User: What surface does this antibody Fv cover on its target, the BRCT domain of Treponema denticola DNA ligase?

Target: EEGAVLKGLSFCFTGELNTMKRAQAEALVKEKGGTVKSSVVKGLSYLVTNTPDSGSSKNKKAQELGTAIITEEAFLNLIGKV

Starting design: VH: QVQLVQSGAEVKKPGSSVKVSCKASGGSLRKYNISWVRQAPGQGLEWMGWIYLRLGITNYAQKFQGRVIITADESSNTAYMELNSLKSEDTAVYYCAKTSLQRKYGIGVLTITAMDIWGQGTMVTVSS VL: DIVLTQTPLSLPVSLGDQASISCRSSQSLLNSQGDNRLHWYLQKPGQSPKLLIYKASNRASGVPDRFSGSGSGTDFTLKISRVEAEDLGVYFCSQNLKVDDITFGAGTKLELK

Modelled complex:
């Protein structure tokens, strides 16, 4: 049950992460019960980026669909690693 | 102030392994990255890998993939580096060093700094 | 791997001289977040390296203001405005652009003429 803290949540990553490789972050999502999406689609829970103000296509799609955009720090806090 | 204290010098034979410890004092290593860097006599610095202690996530230099294992024990506030299949070319001083995570202002983005606190070094000699 | 090329490898000086050390990277060290991931260390004989400058231009705590770093992308410079005896030793640049590819330059020995 502790390993399902992200159950029902879906994540898309864009850009570089500072504390780990993207593949490591994606594995962490799956380990904690969440799902990973390769693109920003309707129903996506979070787009994770360290450049939330960029004009990237994923950022623009997230703004268009109203997808929450969070940083790597916010992602780490969401996992409860304090 | 955090200080990093490493285990003592080692003399090893080719083909064996060495495990060097790096204990923090004066503060917790919980939120730091610990790197291992070596320096052969009279030579430059060579990064081997690091561990993010909070999550236990590791990254290794390509040269050392398959030979190095970096671990940590949060309860003892200690990081470890194990190097296997030792050769004479592995004779070096091995350093641990920490980096801090730093919040980039205005948007909550984490960024790493450079290696700001270094251990005293551990001499590992590999000879027959 | 990202290669860092330092010049010169040896820099003889007199005390009070200005010193300048170059570090050139095989690829840009400017990340998408606007940080140049290039750092400078000083290693005195028998000692561990000590951080001088991080992210190209920021002095680490306790580092005198006679040290300054500059540059962006692939070309970086460390300057010492007036060399003092405690500044002698080997200077290394280092990059940490990616989490699995941290490298150092070969070093520049700052020594008395």
């Amino acid at each position: 049950e502790e390993g399902a803290v992200l159950k029902g949540l879906s994540f898309c990553f864009t850009g570089e992460l500072n504390t780990m490789k993207r593949a490591q972050a994606e594995a962490l999502v799956k380990e904690k019960g969440g799902t990973v999406k390769s693109s920003v689609v309707k129903g996506l829970s979070y787009l994770v980026t360290n450049t939330p103000d960029s004009g990237s296509s994923k950022n623009k799609k997230a703004q268009e669909l109203g997808t929450a955009i969070i940083t790597e720090e916010a992602f780490l806090n969401l996992i409860g690693k304090v | 102030q955090v200080q990093l204290v490493q285990s003592g010098a080692e003399v090893k034979k080719p083909g064996s392994s060495v495990k060097v410890s790096c204990k923090a004092s004066g503060g917790s290593l919980r939120k730091y990255n610990i790197s291992w860097v070596r320096q052969a006599p009279g030579q430059g610095l060579e990064w081997m890998g690091w561990i993010y202690l909070r999550l236990g996530i590791t990254n290794y230099a390509q040269k050392f993939q398959g030979r190095v294992i970096i671990t940590a024990d949060e309860s003892s506030n200690t990081a470890y580096m194990e190097l296997n299949s030792l050769k004479s070319e592995d004779t070096a001083v091995y350093y641990c060093a920490k980096t801090s995570l730093q919040r980039k202002y205005g948007i909550g983005v984490l960024t790493i700094t450079a290696m700001d606190i270094w251990g005293q070094g551990t001499m590992v000699t590999v000879s027959s | 791997d990202i290669v860092l090329t330092q010049t010169p490898l040896s820099l003889p000086v007199s005390l009070g001289d200005q010193a300048s050390i170059s570090c050139r990277s095989s690829q840009s060290l400017l990340n998408s977040q606007g940080d140049n991931r290039l750092h400078w260390y000083l290693q005195k004989p028998g000692q561990s390296p000590k951080l001088l400058i991080y992210k190209a231009s920021n002095r680490a705590s306790g580092v005198p203001d006679r040290f300054s770093g500059s540059g962006s992308g692939t070309d970086f410079t460390l300057k010492i405005s007036r060399v003092e005896a405690e500044d002698l030793g080997v200077y290394f640049c280092s990059q940490n652009l990616k989490v699995d590819d941290i490298t150092f330059g070969a070093g520049t020995k700052l020594e008395l003429k």

Expert: It covers the target's loop from Asn18 to Lys21, helical Gln24, and a neighbouring patch including Asn50, Thr71 and Glu73. VH CDR-H2 and CDR-H3 supply most contacts, helped by VL CDR-L1 and CDR-L3. Numbering is sequential along each chain. All structures and binding outcomes here are predicted, not measured.

User: What happens with VH Leu110Thr + VL Asp100Asn?

Expert: Predicted affinity decreases, so the starting design stays. VH Leu110 lies against target Glu73 and hydrogen-bonds through its backbone to Asn18, while VL Asp100 forms a salt bridge with target Lys21. The variant cannot be placed reliably. Threonine's shorter reach or asparagine's missing charge could be responsible.

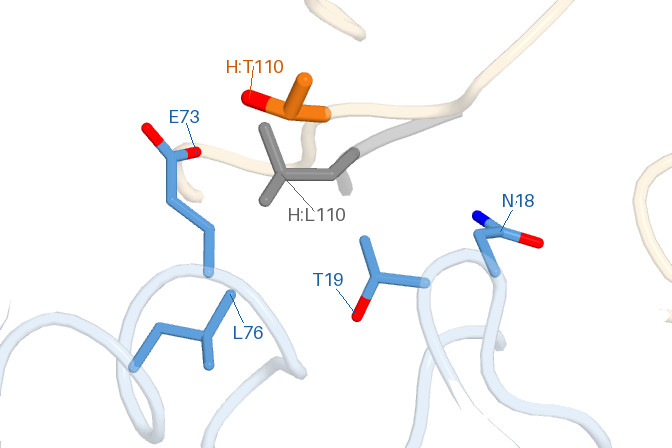
VH Leu110Thr, overlaid on the earlier pose near target Asn18, Thr19 and Glu73, with the old side chain gray, the new orange and target residues blue. Each close-up shows one of several predicted models, with close polar atoms joined by dashes; only those that persist from model to model count as bonds in the text.

User: And VH Ile57His + Asn59Glu?

Expert: This pair scores below the start and is dropped. In CDR-H2, VH Ile57 rests on target Met20 and Gln24, and VH Asn59 grazes Lys21 and Gln24. No dependable pose emerges, though a polar histidine plausibly suits the methionine less than isoleucine does.

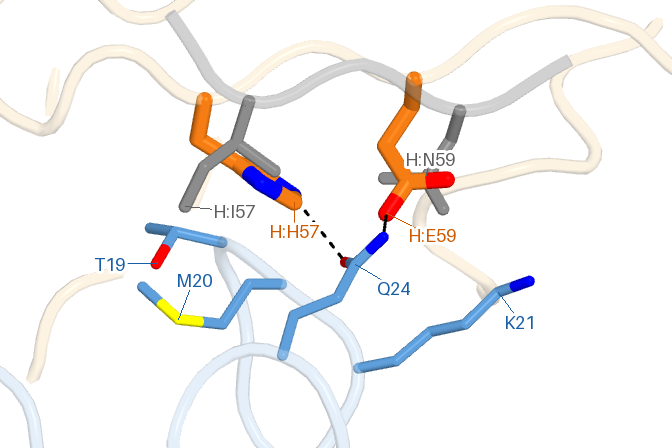
VH Ile57His + Asn59Glu beside target Met20, Lys21 and Gln24.

User: How about VH Tyr52Trp + VL Leu97Arg?

Expert: Predicted affinity increases, making this the best design so far. VH Trp52 keeps tyrosine's contact with target Thr19, using a broader ring. VL Leu97 has no stable partner, whereas arginine reaches target Glu16 for a salt bridge, a plausible but unisolated source of the gain. VH Asn59 also gains a hydrogen bond to target Lys21, while VH Trp50 leaves target Thr19 and VH Ile107 leaves target Pro52.

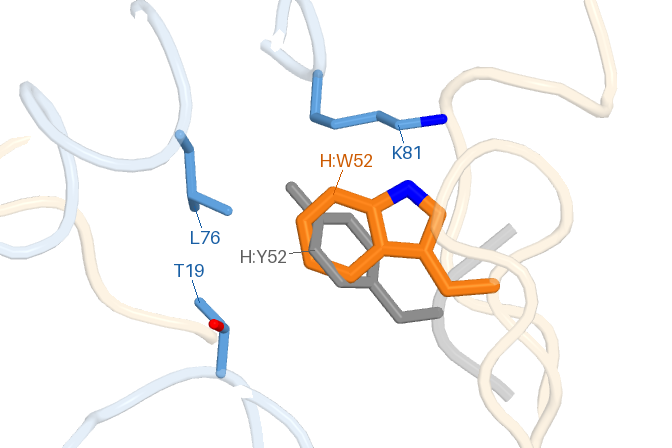
VH Tyr52Trp with target Thr19, Leu76 and Lys81.

User: What does VH Arg54Leu + VL Val99Met do?

Expert: It scores far below the best design so far and is discarded. VH Arg54 leans on target Lys81, with a backbone hydrogen bond, and VL Val99 nestles against target Thr19, Met20 and Lys21. The variant's placement is uncertain. Leucine lacks arginine's long polar reach, and methionine may crowd the loop.

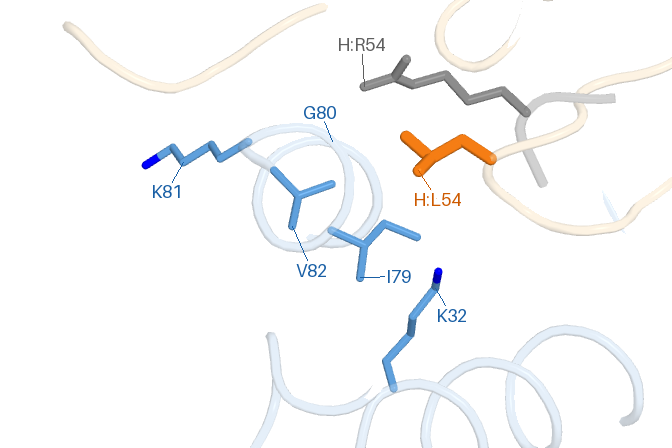
VH Arg54Leu near target Gly80, Lys81 and Val82.

User: What about VH Ile107Arg + Val109Ile?

Expert: The step is predicted to be beneficial, and both CDR-H3 swaps carry forward. VH position 107 has no lasting target contact before or after. VH Ile109 sits against target Asn50 as valine does. Its extra carbon might fill the space better, but the contacts show no clear cause.

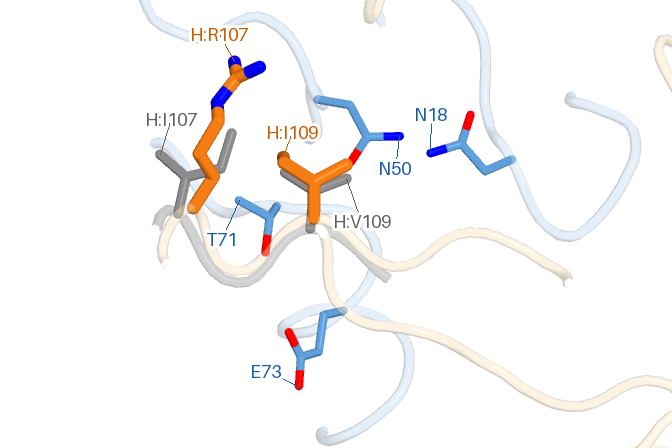
VH Ile107Arg + Val109Ile near target Asn50, Thr71 and Glu73.

User: And VH Arg54Val + VL Gln33Asn + VL Val99Gly?

Expert: Predicted affinity decreases sharply, so none is kept. In the best design so far, VH Arg54 only brushes target Gly80, VL Gln33 hydrogen-bonds to target Asn18, and VL Val99 covers target Thr19 through Lys21. The variant has no trustworthy pose. Asparagine may fall short of the hydrogen bond, and glycine leaves no side chain to cover the loop.

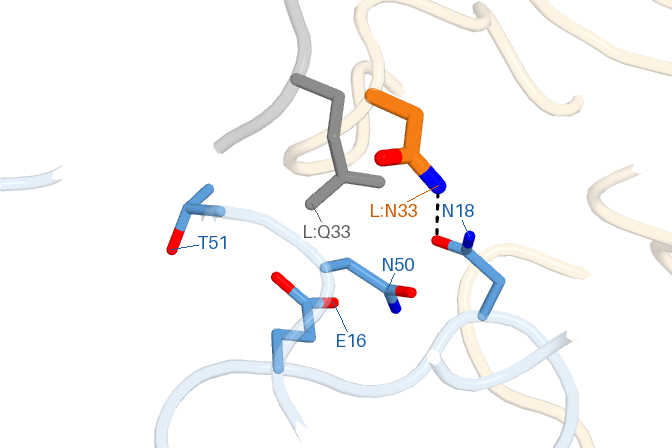
VL Gln33Asn with target Glu16, Asn18 and Asn50.

User: How does VH Leu55Val + VH Arg107Ile + VL Ser32Thr fare?

Expert: It is inferior by the score and is set aside. VH Leu55 skims target Met20, Leu28, Leu76 and Ile79; the shorter valine skims only Leu28. VL Ser32 nestles against target Glu16 and hydrogen-bonds to it, but threonine loses this and just grazes Thr51, perhaps because its methyl gets in the way. VH position 107 still has no stable partner.

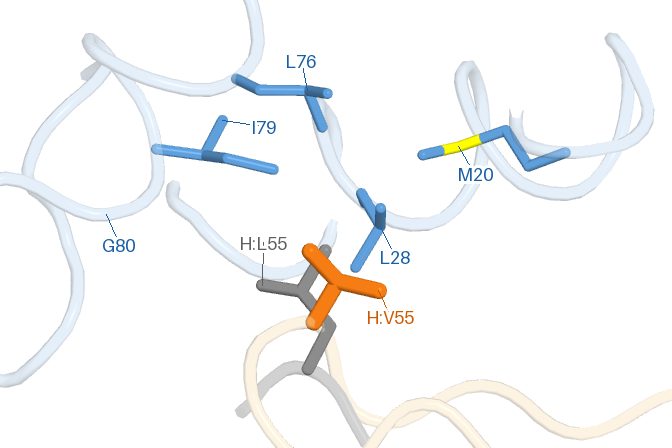
VH Leu55Val facing target Met20, Leu28, Leu76 and Ile79.

User: What comes of VH Asn33Leu + Lys104Gly + Thr113Gly?

Expert: This scores above the best design so far and replaces it. None of these positions, one in CDR-H1 and two in CDR-H3, holds a target contact before or after, so contacts don't explain the result. The glycines might let CDR-H3 settle differently.

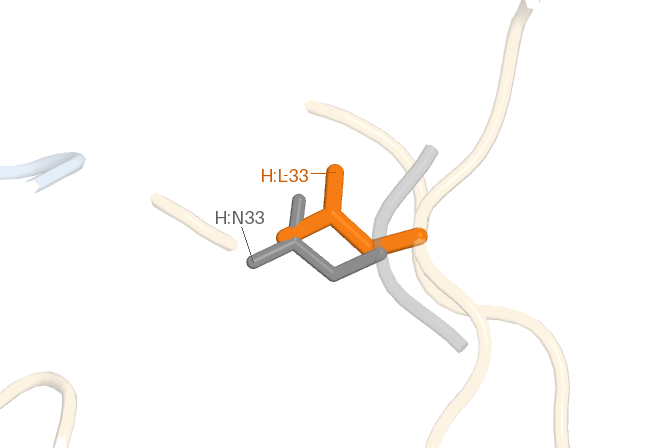
VH Asn33Leu, with no target residue close enough to draw.

User: And VH Leu55Phe + VL Asp100His?

Expert: The pair is predicted to be deleterious and is not retained. VH Leu55 now rests on target Leu28 and Ile79, and phenylalanine adds Leu76, Gly80 and Val82. VL His100 still touches target Lys21 but lacks aspartate's salt bridge. VH Asn59 also loses its hydrogen bond to that lysine, while VH Leu110 gains contact with target Thr19. The lost polar bonds may outweigh the wider packing.

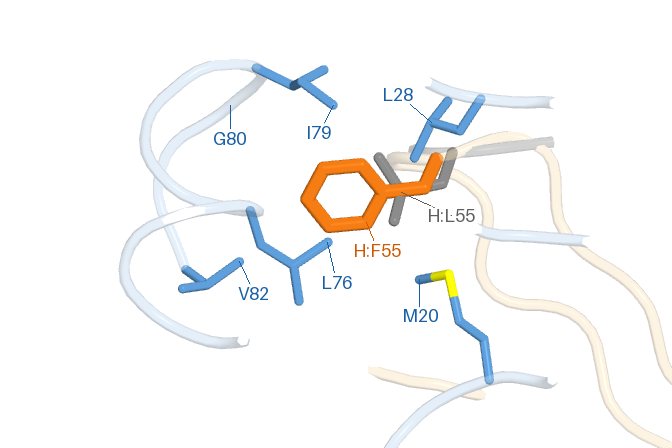
VH Leu55Phe among target Leu28, Leu76, Ile79 and Val82.

User: What about VH Leu55Ile + Gly108Leu?

Expert: Predicted affinity decreases, leaving the best design so far unchanged. VH Ile55 keeps target Ile79 but trades Leu28 for Leu76. VH Gly108 makes a backbone hydrogen bond to target Thr71; leucine loses it and merely brushes Glu73. VH Leu110's backbone bond to target Asn18 goes too, suggesting that CDR-H3 shifts.

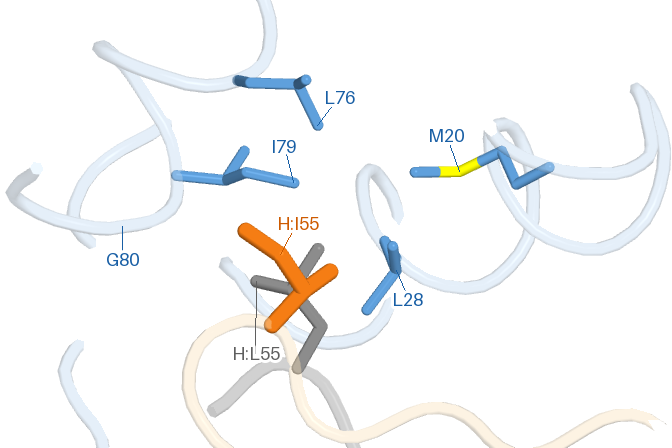
VH Leu55Ile with target Leu28, Leu76 and Ile79.

User: What does VH Leu55Ser + Leu101Met + Ile109Leu give?

Expert: A large decrease in predicted affinity, so it is dropped. VH Ser55 abandons target Leu28 and Ile79 for Lys81, which VH Arg54 also engages. VH Met101 firms up leucine's faint contact with target Thr19, and VH Leu109 adds target Thr71 to Asn50. However, VH Gly108 loses its bond to Thr71. That loss and a small polar serine facing a hydrophobic patch are the likely costs.

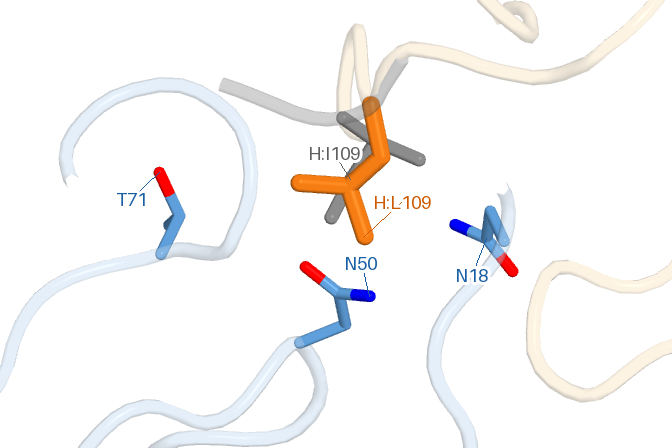
VH Ile109Leu beside target Asn18, Asn50 and Thr71.

User: And VH Leu29Ile + Tyr105Arg?

Expert: This step is superior by the score and becomes the best design so far. Neither position, in CDR-H1 and CDR-H3 respectively, has a stable target contact before or after. Elsewhere, VH Arg54 settles against target Lys81, and VH Gly108 gains a backbone-to-backbone hydrogen bond with target Glu73. The swaps may act indirectly, through loop shape.

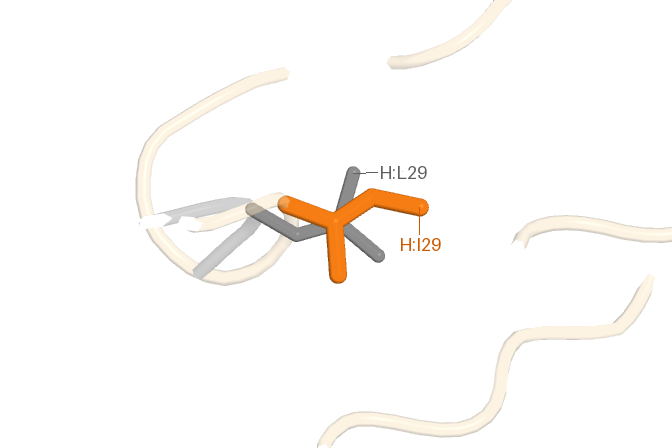
VH Leu29Ile, with no target residue near enough to show.

User: How about VH Arg54Ile + VH Ile57Asp + VL Arg97Tyr?

Expert: It is predicted to be strongly deleterious and is discarded. VH Arg54 now lies along target Gly80 to Val82, hydrogen-bonding to the backbone of Gly80 and Lys81. VH Ile57 covers target Met20, Gln24 and Leu28, and VL Arg97 pairs with target Glu16. No reliable pose remains. Chemically, the swaps remove hydrogen-bond donors, put a charge against hydrophobic residues and forfeit a salt bridge.

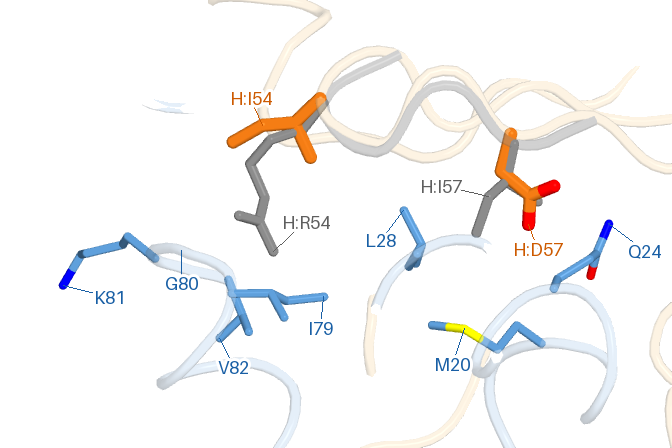
VH Arg54Ile + Ile57Asp, overlaid on the earlier pose near target Met20, Leu28, Gly80 and Lys81.

User: What happens with VH Gly108Ala + Leu110Phe?

Expert: It scores far below the best design so far, which stays. VH Ala108 loses glycine's backbone bonds to target Thr71 and Glu73, only grazing the latter. VH Phe110 keeps leucine's contacts with target Asn18 and Glu73. Packing also disappears between VH Ile57 and target Gln24, VH Ile109 and target Thr71, and VL Gln33 and target Asn50. Added bulk at either position may unseat the loop.

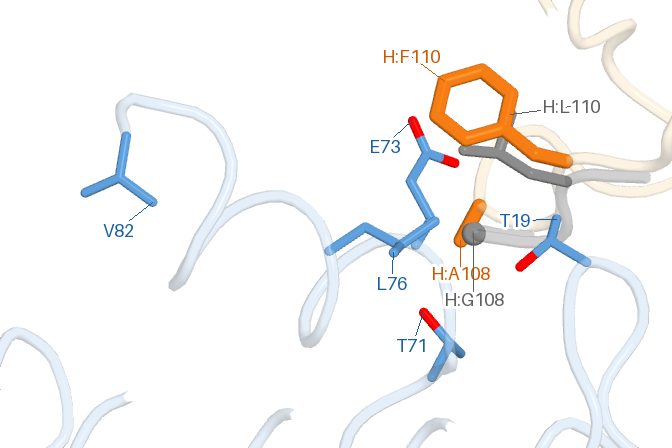
VH Gly108Ala + Leu110Phe near target Thr19, Thr71 and Glu73.

User: And VH Gly108Asn + Thr111Ile?

Expert: The step is predicted to be neutral and is not adopted. VH Asn108 keeps the backbone bond to target Thr71 but not the one to Glu73. VH Ile111 touches target Asn18 as threonine does. VH Arg54 loses target Val82, and VH Ile109 loses target Thr71. Asparagine can adopt some glycine-like backbone shapes, which may explain why it is tolerated here.

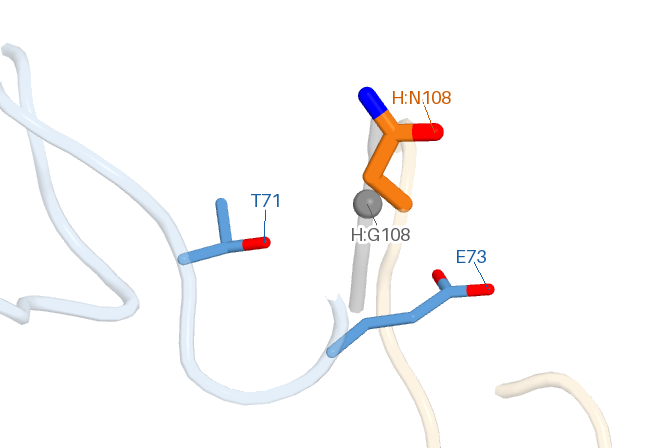
VH Gly108Asn beside target Thr71 and Glu73.

User: Which design is best overall?

Expert: The one carrying VH Leu29Ile + Asn33Leu + Tyr52Trp + Lys104Gly + Tyr105Arg + Ile107Arg + Val109Ile + Thr113Gly, with VL Leu97Arg. Its predicted affinity is far above the start's, and its interface is confidently modelled.

Final design: VH: QVQLVQSGAEVKKPGSSVKVSCKASGGSIRKYLISWVRQAPGQGLEWMGWIWLRLGITNYAQKFQGRVIITADESSNTAYMELNSLKSEDTAVYYCAKTSLQRGRGRGILTIGAMDIWGQGTMVTVSS VL: DIVLTQTPLSLPVSLGDQASISCRSSQSLLNSQGDNRLHWYLQKPGQSPKLLIYKASNRASGVPDRFSGSGSGTDFTLKISRVEAEDLGVYFCSQNRKVDDITFGAGTKLELK

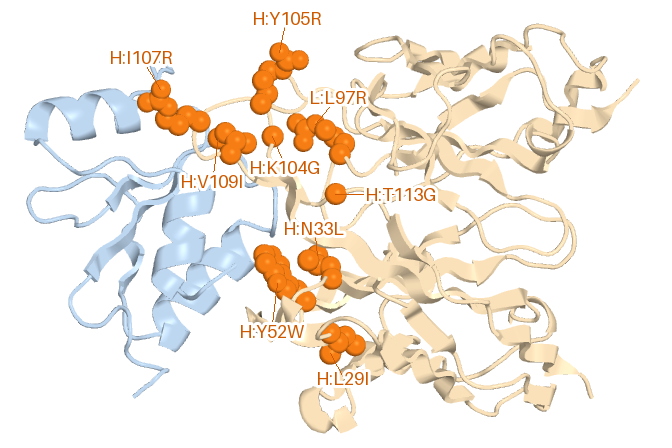
The final complex, target pale blue and binder pale orange, with side chains that differ from the start as orange spheres.

User: What does this target want from a binder?

Expert: The predictions favor complementary charges: VL Arg97 for target Glu16, VL Asp100 for target Lys21, and VH Arg103 for target Glu73. They favor hydrophobic cover from VH Trp52 and VL Val99 over target Thr19, and from VH Leu55 and Ile57 over the patch of target Met20, Leu28 and Ile79.

Hydrogen bonds come from VH Arg54 to the target backbone at Gly80 and Lys81, VL Ser32 to target Glu16, and VL Gln33 to target Asn18. In CDR-H3, VH Gly108 and Leu110 offer their backbones to target Thr71, Glu73 and Asn18, with VH Ile109 against target Asn50.

The predictions disfavor designs that replace VH Arg54 with a hydrophobic residue, make VH 55 or 57 polar, remove the charge at VL 100, or put alanine or leucine at VH 108. Since every step combines swaps, these preferences are inferences about individual positions.